# Substitutions in a nanobody against a bacterial SnoaL-like protein

The target is a bacterial SnoaL-like domain-containing protein.

Target sequence: MARATAENNGPLSRIVVRYADMMERLVAKAKENGFTAADWEPLAELVAVDEFKRVGCFREVMSWSEYTAFLTGWACSTAFASTLRRITEVPGLVYYEIEERHTREGQLTVVDTLSVFEFNKAGKLCKLNVYLQREL

Starting nanobody, numbered sequentially like the target: EVQLVESGGGLVQPGGSLRLSCTTSTSLSLLKSMGWYRQAPGKQRELVASIRYDDRTNYADSMKGRFTISRDNARNTVFLEMNNLTTEDTAVYYCNAKMSVFSGVLDDYWGQGTQVTVSS

All structures and binding effects here are computed, not measured, and may be mistaken.

## Ser100Lys, Ser103Thr and Asp107Pro

In the binder's CDR3 loop, Ser100 rests against target Phe58, Ser103 hydrogen-bonds to target Glu100, and Asp107 forms a salt bridge with target Arg104. What happens on changing serine 100 to lysine, serine 103 to threonine and aspartate 107 to proline?

Result: The mutant is predicted to be severely damaging, and cannot be placed reliably on the target. Added bulk or a backbone constrained by proline could be responsible.

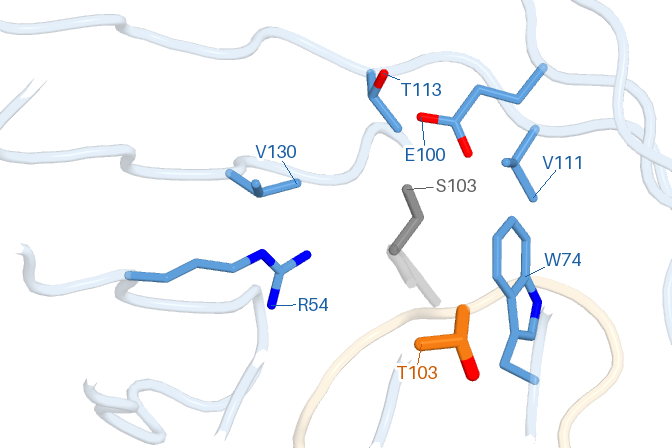
Ser103Thr overlaid on the earlier pose near target Arg54, Trp74 and Glu100, with the old side chain gray, the new one orange and target residues blue. Dashes in these pictures mark polar contacts in a single prediction; some don't hold up in repeat predictions, and the text doesn't count them.

## Leu30Phe and Ser100Ala

Binder Leu30, in CDR1, only grazes target Glu60, Val61, Met62, Glu66 and Phe70, while Ser100 meets Phe58. How does the design fare with leucine 30 to phenylalanine and serine 100 to alanine?

Result: The pair is predicted to strengthen binding, and this mutant becomes the current lead. Phe30 settles against target Met62, Glu66 and Phe70, Ala100 keeps the Phe58 contact, and binder Lys32 gains target Leu136. The ring plausibly fills space that leucine left open, though alanine may contribute.

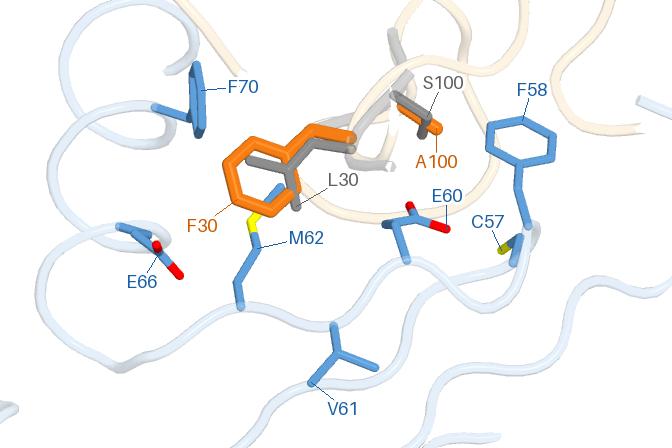
Leu30Phe and Ser100Ala with target Phe58, Met62, Glu66 and Phe70.

## Lys32Ile and Phe102Ile

Binder Lys32 lies against target Phe58 and Leu136. Binder Phe102 nestles among target Met23, Trp74, Phe80 and Glu100, its backbone hydrogen-bonded to Arg54. What comes of lysine 32 to isoleucine and phenylalanine 102 to isoleucine?

Result: Predicted binding weakens sharply, with no trustworthy pose. A short, branched side chain may be a poor replacement for a flat ring in this largely hydrophobic pocket.

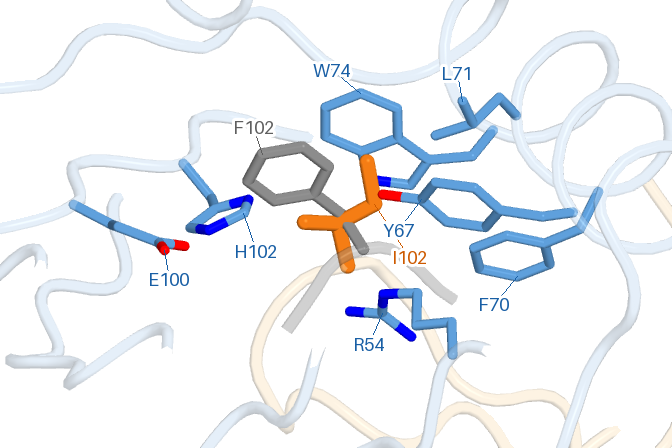
Phe102Ile near target Arg54, Leu71, Trp74 and Glu100.

## Lys32Tyr and Ser103Gly

The current lead has Lys32 against target Phe58 and Leu136, and Ser103 bonded to target Glu100. What about lysine 32 to tyrosine with serine 103 to glycine?

Result: The combination is predicted to be highly damaging. The nanobody shifts, Tyr32 keeps only Phe58, and Gly103 loses the Glu100 bond. Binder Val101 leaves target Leu71 and Trp74, and binder Arg52 approaches the like-charged target Arg59. These changes seem to outweigh new hydrogen bonds to target Glu66 and the Arg59 backbone.

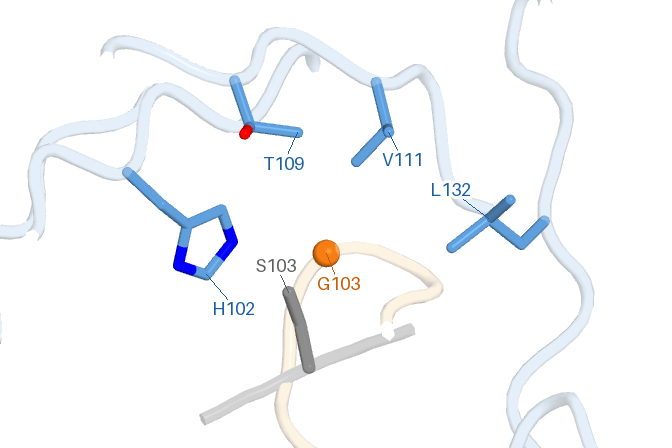
Ser103Gly, with the old binder overlaid on the new pose, near target His102, Thr109, Val111 and Leu132.

## Ser29Asn, Lys32Tyr and Val101Pro

Binder Ser29 brushes target Glu60, and Lys32 contacts Phe58 and Leu136. Binder Val101 sits against target Phe70, Leu71 and Trp74, with a backbone bond to Arg54. What follows from serine 29 to asparagine, lysine 32 to tyrosine and valine 101 to proline?

Result: The trio is predicted to be advantageous, and all three carry forward. Asn29 and Tyr32 keep their predecessors' partners, while Pro101 retains only Phe70 and Trp74. Binder Ala100 and Leu106 leave target Phe58. The contacts do not explain the gain, but proline may stiffen the loop in a useful shape.

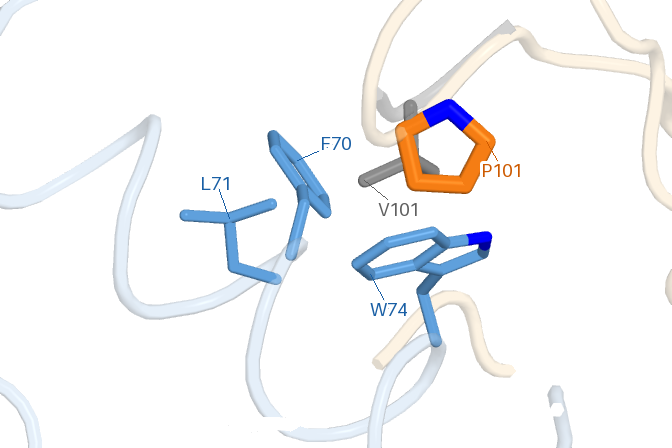
Val101Pro beside target Phe70, Leu71 and Trp74.

## Leu31Tyr and Phe102Leu

Binder Leu31 skims target Phe58, and Phe102 occupies the pocket lined by target Met23, Leu71, Trp74 and Phe80. What is the effect of leucine 31 to tyrosine and phenylalanine 102 to leucine?

Result: The pair is predicted to weaken binding greatly, leaving no dependable pose. Like isoleucine, leucine may underfill the pocket, although Tyr31 could also be at fault.

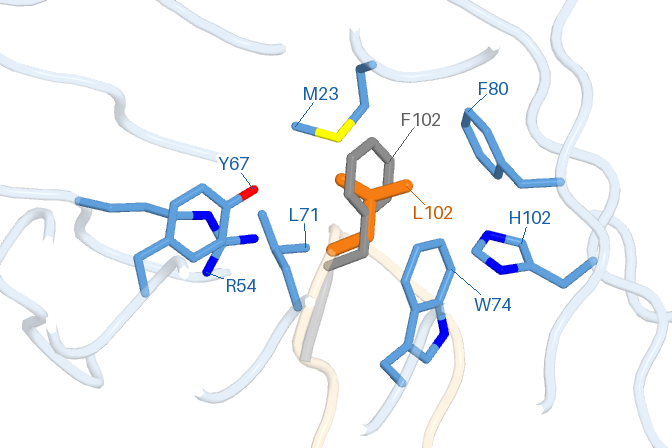
Phe102Leu among target Met23, Leu71, Trp74 and Phe80.

## Tyr32Pro and Gly104Thr

Binder Tyr32 leans on target Phe58 and Leu136, while Gly104 passes lightly by target Cys57, Leu132 and Leu136. How do tyrosine 32 to proline and glycine 104 to threonine affect the complex?

Result: They are predicted to be very damaging, and the binder's position becomes uncertain. Proline removes an aromatic contact, and threonine may restrict a turn that relies on glycine's flexibility.

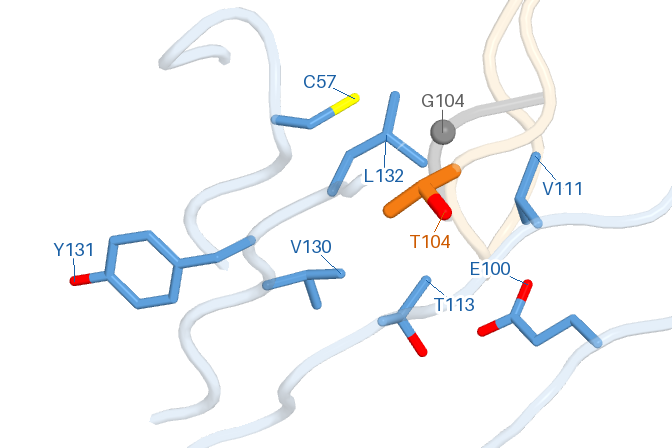
Gly104Thr near target Cys57, Glu100, Val130 and Leu132.

## Leu31His and Gly104Ala

Binder Leu31 has only a glancing contact with target Phe58, as does Gly104 with Cys57, Leu132 and Leu136. What do leucine 31 to histidine and glycine 104 to alanine do?

Result: Predicted binding falls steeply. His31 stays peripheral, and Ala104 now presses against target Cys57 and Leu132. The contacts offer no explanation, though even a methyl group might strain this turn.

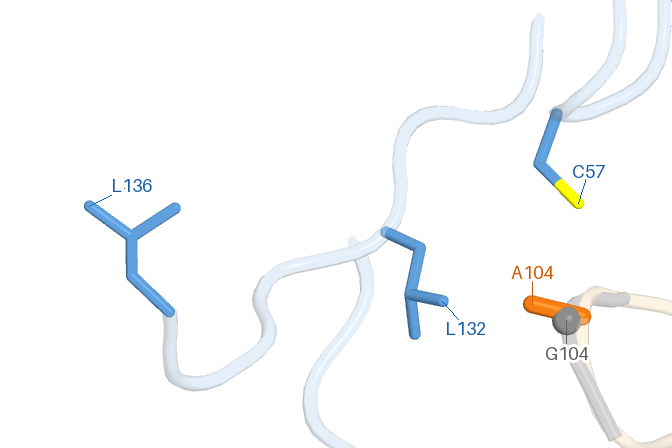
Gly104Ala beside target Cys57, Leu132 and Leu136.

## Ser103Gly and Asp107Thr

Binder Ser103 hydrogen-bonds to target Glu100, and Asp107 lies along target Arg104 in a salt bridge. Where do serine 103 to glycine and aspartate 107 to threonine take the design?

Result: This mutant is predicted to strengthen binding and becomes the current lead. Thr107 touches Arg104 without a salt bridge. The backbone of Gly103 takes over the bond to target Arg54 from Phe102, which also leaves Glu100, and the Gly104 backbone now bonds to Glu100.

Glycine 103 fared badly earlier alongside Val101, so its value appears to depend on context, perhaps on Pro101 steadying the loop.

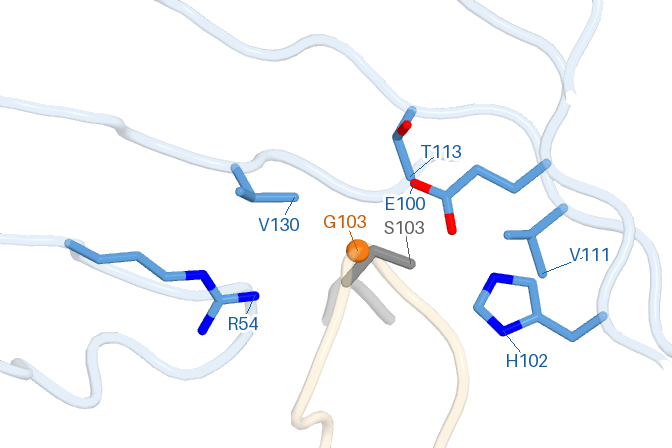
Ser103Gly near target Arg54, Glu100 and His102.

## Leu31Phe and Pro101Tyr

Binder Leu31 sits at the edge of target Phe58, and Pro101 rests on target Phe70 and Trp74. What changes with leucine 31 to phenylalanine and proline 101 to tyrosine?

Result: The mutant is predicted to be strongly damaging, with no credible placement. Tyrosine may crowd the target's rings while giving up proline's constraint on the loop.

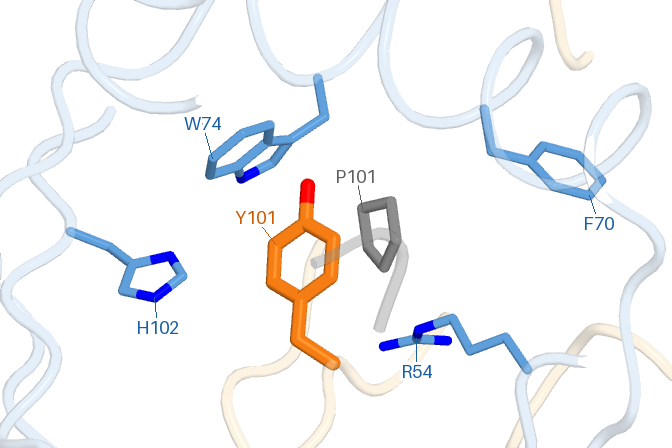
Pro101Tyr overlaid on the earlier pose, near target Arg54, Phe70 and Trp74.

## Leu31Val and Pro101Leu

The same binder residues, Leu31 by target Phe58 and Pro101 against Phe70 and Trp74, now receive aliphatic substitutions. How do leucine 31 to valine and proline 101 to leucine compare?

Result: They are predicted to weaken binding substantially. Both keep the old partners, and binder Ala100 regains Phe58, but the glycine bonds to target Arg54 and Glu100 disappear. This suggests that proline helps position the neighboring backbone.

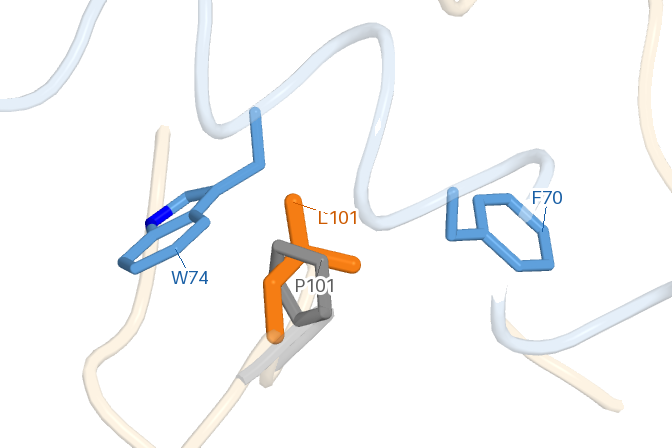
Pro101Leu against target Phe70 and Trp74.

## Pro101Ile and Gly103Tyr

Binder Pro101 contacts target Phe70 and Trp74, and Gly103 bonds to target Arg54. What happens with proline 101 to isoleucine and glycine 103 to tyrosine?

Result: A large loss of binding is predicted. Ile101 adds target Leu71 and takes the Arg54 bond, while Tyr103 reaches target Phe80, Ile98, Glu100, Thr113 and Val130. Binder Gly104 loses its Glu100 bond, so the extra packing may come at the expense of loop shape.

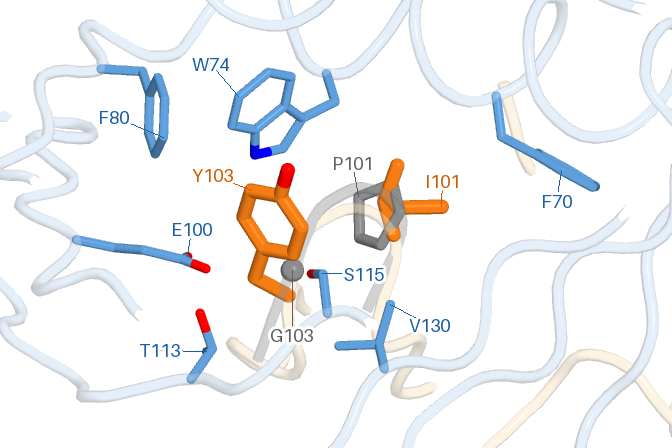
Gly103Tyr and Pro101Ile among target Phe70, Trp74, Phe80, Glu100 and Val130.

## Thr26Leu and Leu31Tyr

In CDR1, binder Thr26 touches target Phe70 and Leu31 grazes Phe58. What is the outcome of threonine 26 to leucine and leucine 31 to tyrosine?

Result: The pair is predicted to be markedly damaging. Neither residue finds new partners, binder Val2 leaves Phe70, and Gly103 loses target Arg54. Extra bulk in CDR1 may disturb how the whole nanobody sits.

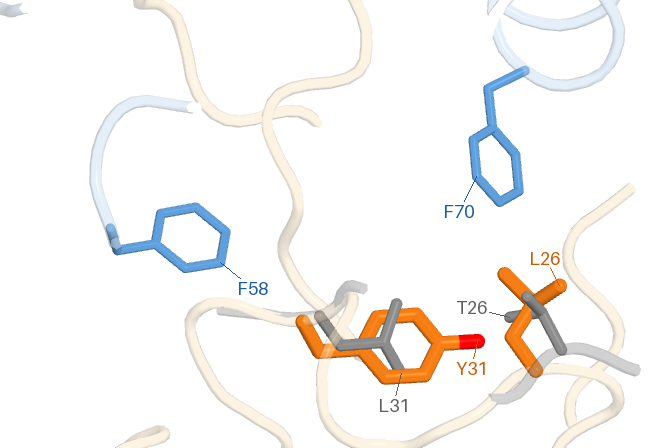
Thr26Leu and Leu31Tyr with target Phe58 and Phe70.

## Gly103Ala and Leu106Asn

Binder Gly103 bonds to target Arg54, while Leu106 makes faint contact with target Phe58. How does the complex respond to glycine 103 to alanine and leucine 106 to asparagine?

Result: Binding is predicted to weaken drastically, and no reliable pose emerges. Alanine may disfavor the backbone shape glycine adopts, or polar asparagine may unsettle the loop.

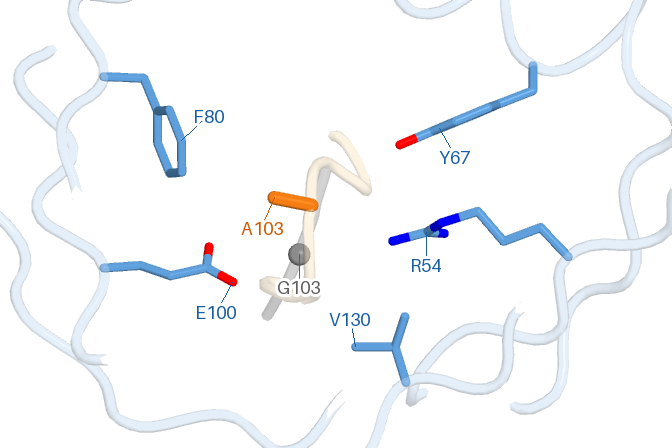
Gly103Ala near target Arg54, Phe80 and Glu100.

## Thr26Val and Pro101Ile

Binder Thr26 and Pro101 both touch target Phe70, and Pro101 also meets Trp74. What do threonine 26 to valine and proline 101 to isoleucine bring?

Result: The substitutions are predicted to be heavily damaging. Val26 keeps Phe70, Ile101 adds target Leu71, and binder Ala100 and Leu106 return to Phe58. Yet Gly103 loses its Arg54 bond, again hinting that loop geometry outweighs added hydrophobic contact.

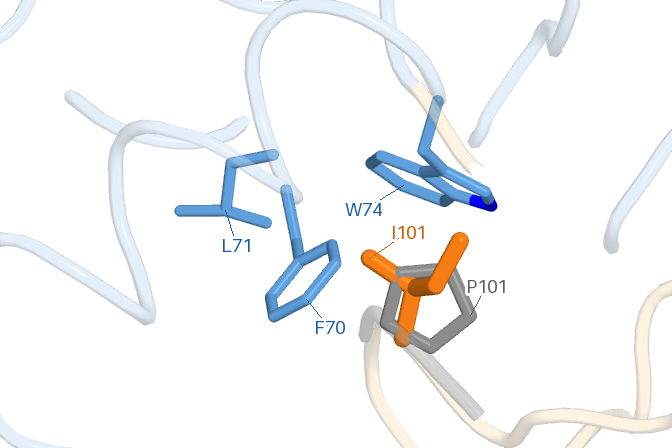
Pro101Ile beside target Phe70, Leu71 and Trp74.

## Pro101Val and Val105Leu

Binder Pro101 lies on target Phe70 and Trp74, and Val105 on target His102, Thr109 and Val111. What follows from proline 101 to valine, its original residue, and valine 105 to leucine?

Result: The mutant is predicted to weaken binding considerably. Val101 keeps proline's partners, but Leu105 misses Val111, and the glycine bonds to target Arg54 and Glu100 vanish. Losing proline is a plausible cause, though not an isolated one.

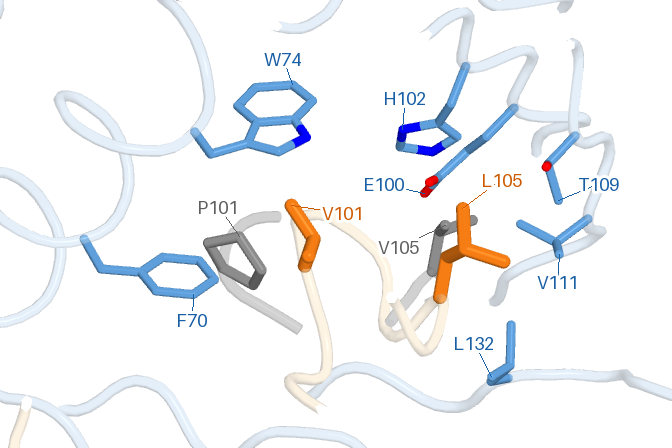
Pro101Val and Val105Leu with target Phe70, Trp74, His102, Thr109 and Val111.

## Phe102Leu and Gly104Lys

Binder Phe102 fills the pocket of target Met23, Leu71, Trp74 and Phe80, and Gly104 bonds to target Glu100. What about phenylalanine 102 to leucine and glycine 104 to lysine?

Result: This pairing is predicted to be deeply damaging. Lys104 forms a salt bridge with Glu100 and reaches target Thr113 and Val130. However, Leu102 falls short of Met23, the Arg54 bond passes to it from Gly103, and binder Val2 leaves Phe70. The charge pair apparently cannot compensate.

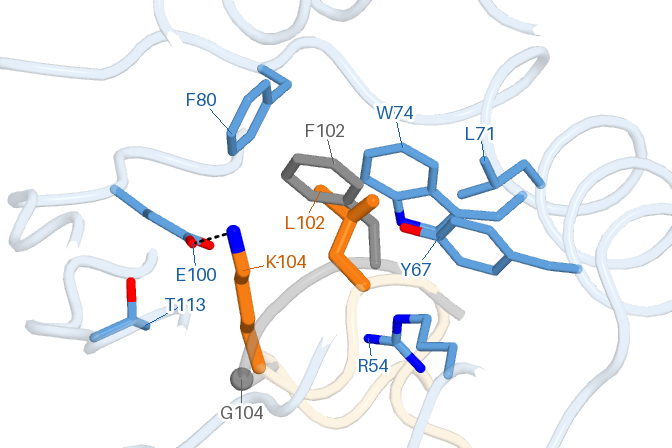
Phe102Leu and Gly104Lys among target Arg54, Trp74, Phe80 and Glu100.

## Thr26Trp and Phe30Thr

Binder Thr26 touches target Phe70, while Phe30 covers Met62, Glu66 and Phe70. What is the effect of threonine 26 to tryptophan and phenylalanine 30 to threonine?

Result: Predicted binding drops a long way. Trp26 keeps Phe70, but Thr30 and binder Val2 lose it. The Arg54 bond moves to Pro101, and Gly104 releases Glu100. A ring at position 26 seems unable to replace the one at 30.

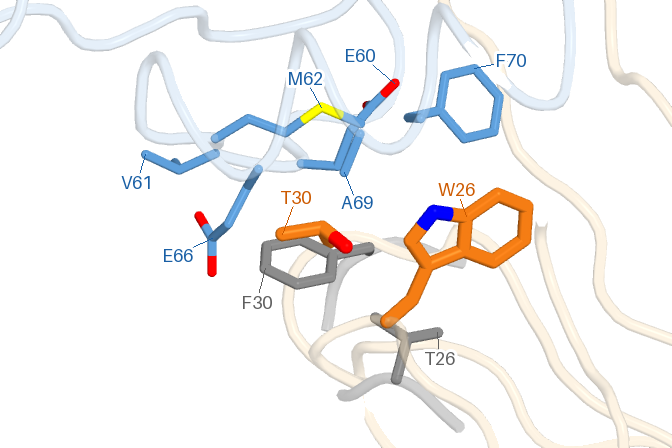
Phe30Thr and Thr26Trp near target Met62, Glu66 and Phe70.

## What the predictions favor against this target

The best design combines Ser29Asn, Leu30Phe, Lys32Tyr, Ser100Ala, Val101Pro, Ser103Gly and Asp107Thr. It has a confidently modelled interface and is predicted to bind far more strongly than the starting nanobody.

Final sequence: EVQLVESGGGLVQPGGSLRLSCTTSTSLNFLYSMGWYRQAPGKQRELVASIRYDDRTNYADSMKGRFTISRDNARNTVFLEMNNLTTEDTAVYYCNAKMAPFGGVLTDYWGQGTQVTVSS

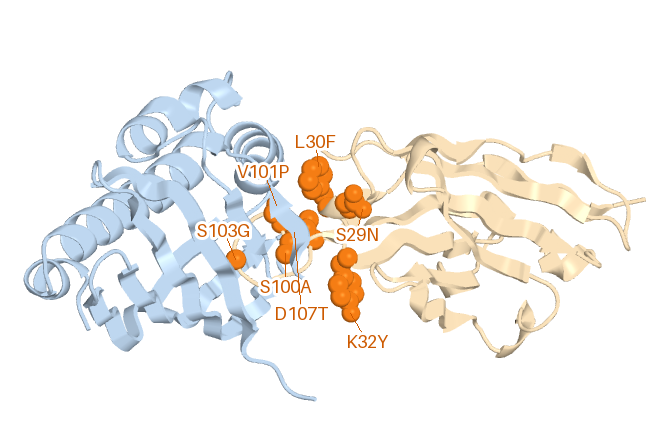
The final complex, with the target pale blue, the binder pale orange and side chains that differ from the start as orange spheres.

Because substitutions always came in groups, individual preferences are inferences. The predictions favor hydrophobic cover for target Phe70, supplied by binder Val2, Thr26, Phe30, Met99 and Pro101, and aromatic partners for target Phe58, supplied by Tyr32 and Tyr53.

In CDR3, they favor proline at 101 against target Trp74, then phenylalanine at 102 in the pocket of Met23, Leu71, Trp74 and Phe80. With that proline present, glycines at 103 and 104 offer backbone hydrogen bonds to target Arg54 and Glu100. Compact Val105 fits target His102, Thr109 and Val111, and neutral Thr107 suffices beside Arg104.

The predictions argue against replacing Pro101, shrinking the rings at 30 or 102, or adding side chains to the glycine pair. No mutant altering Thr26 or Leu31 helps either. Above all, they disfavor gaining packing or a salt bridge at the cost of the loop's backbone hydrogen bonds.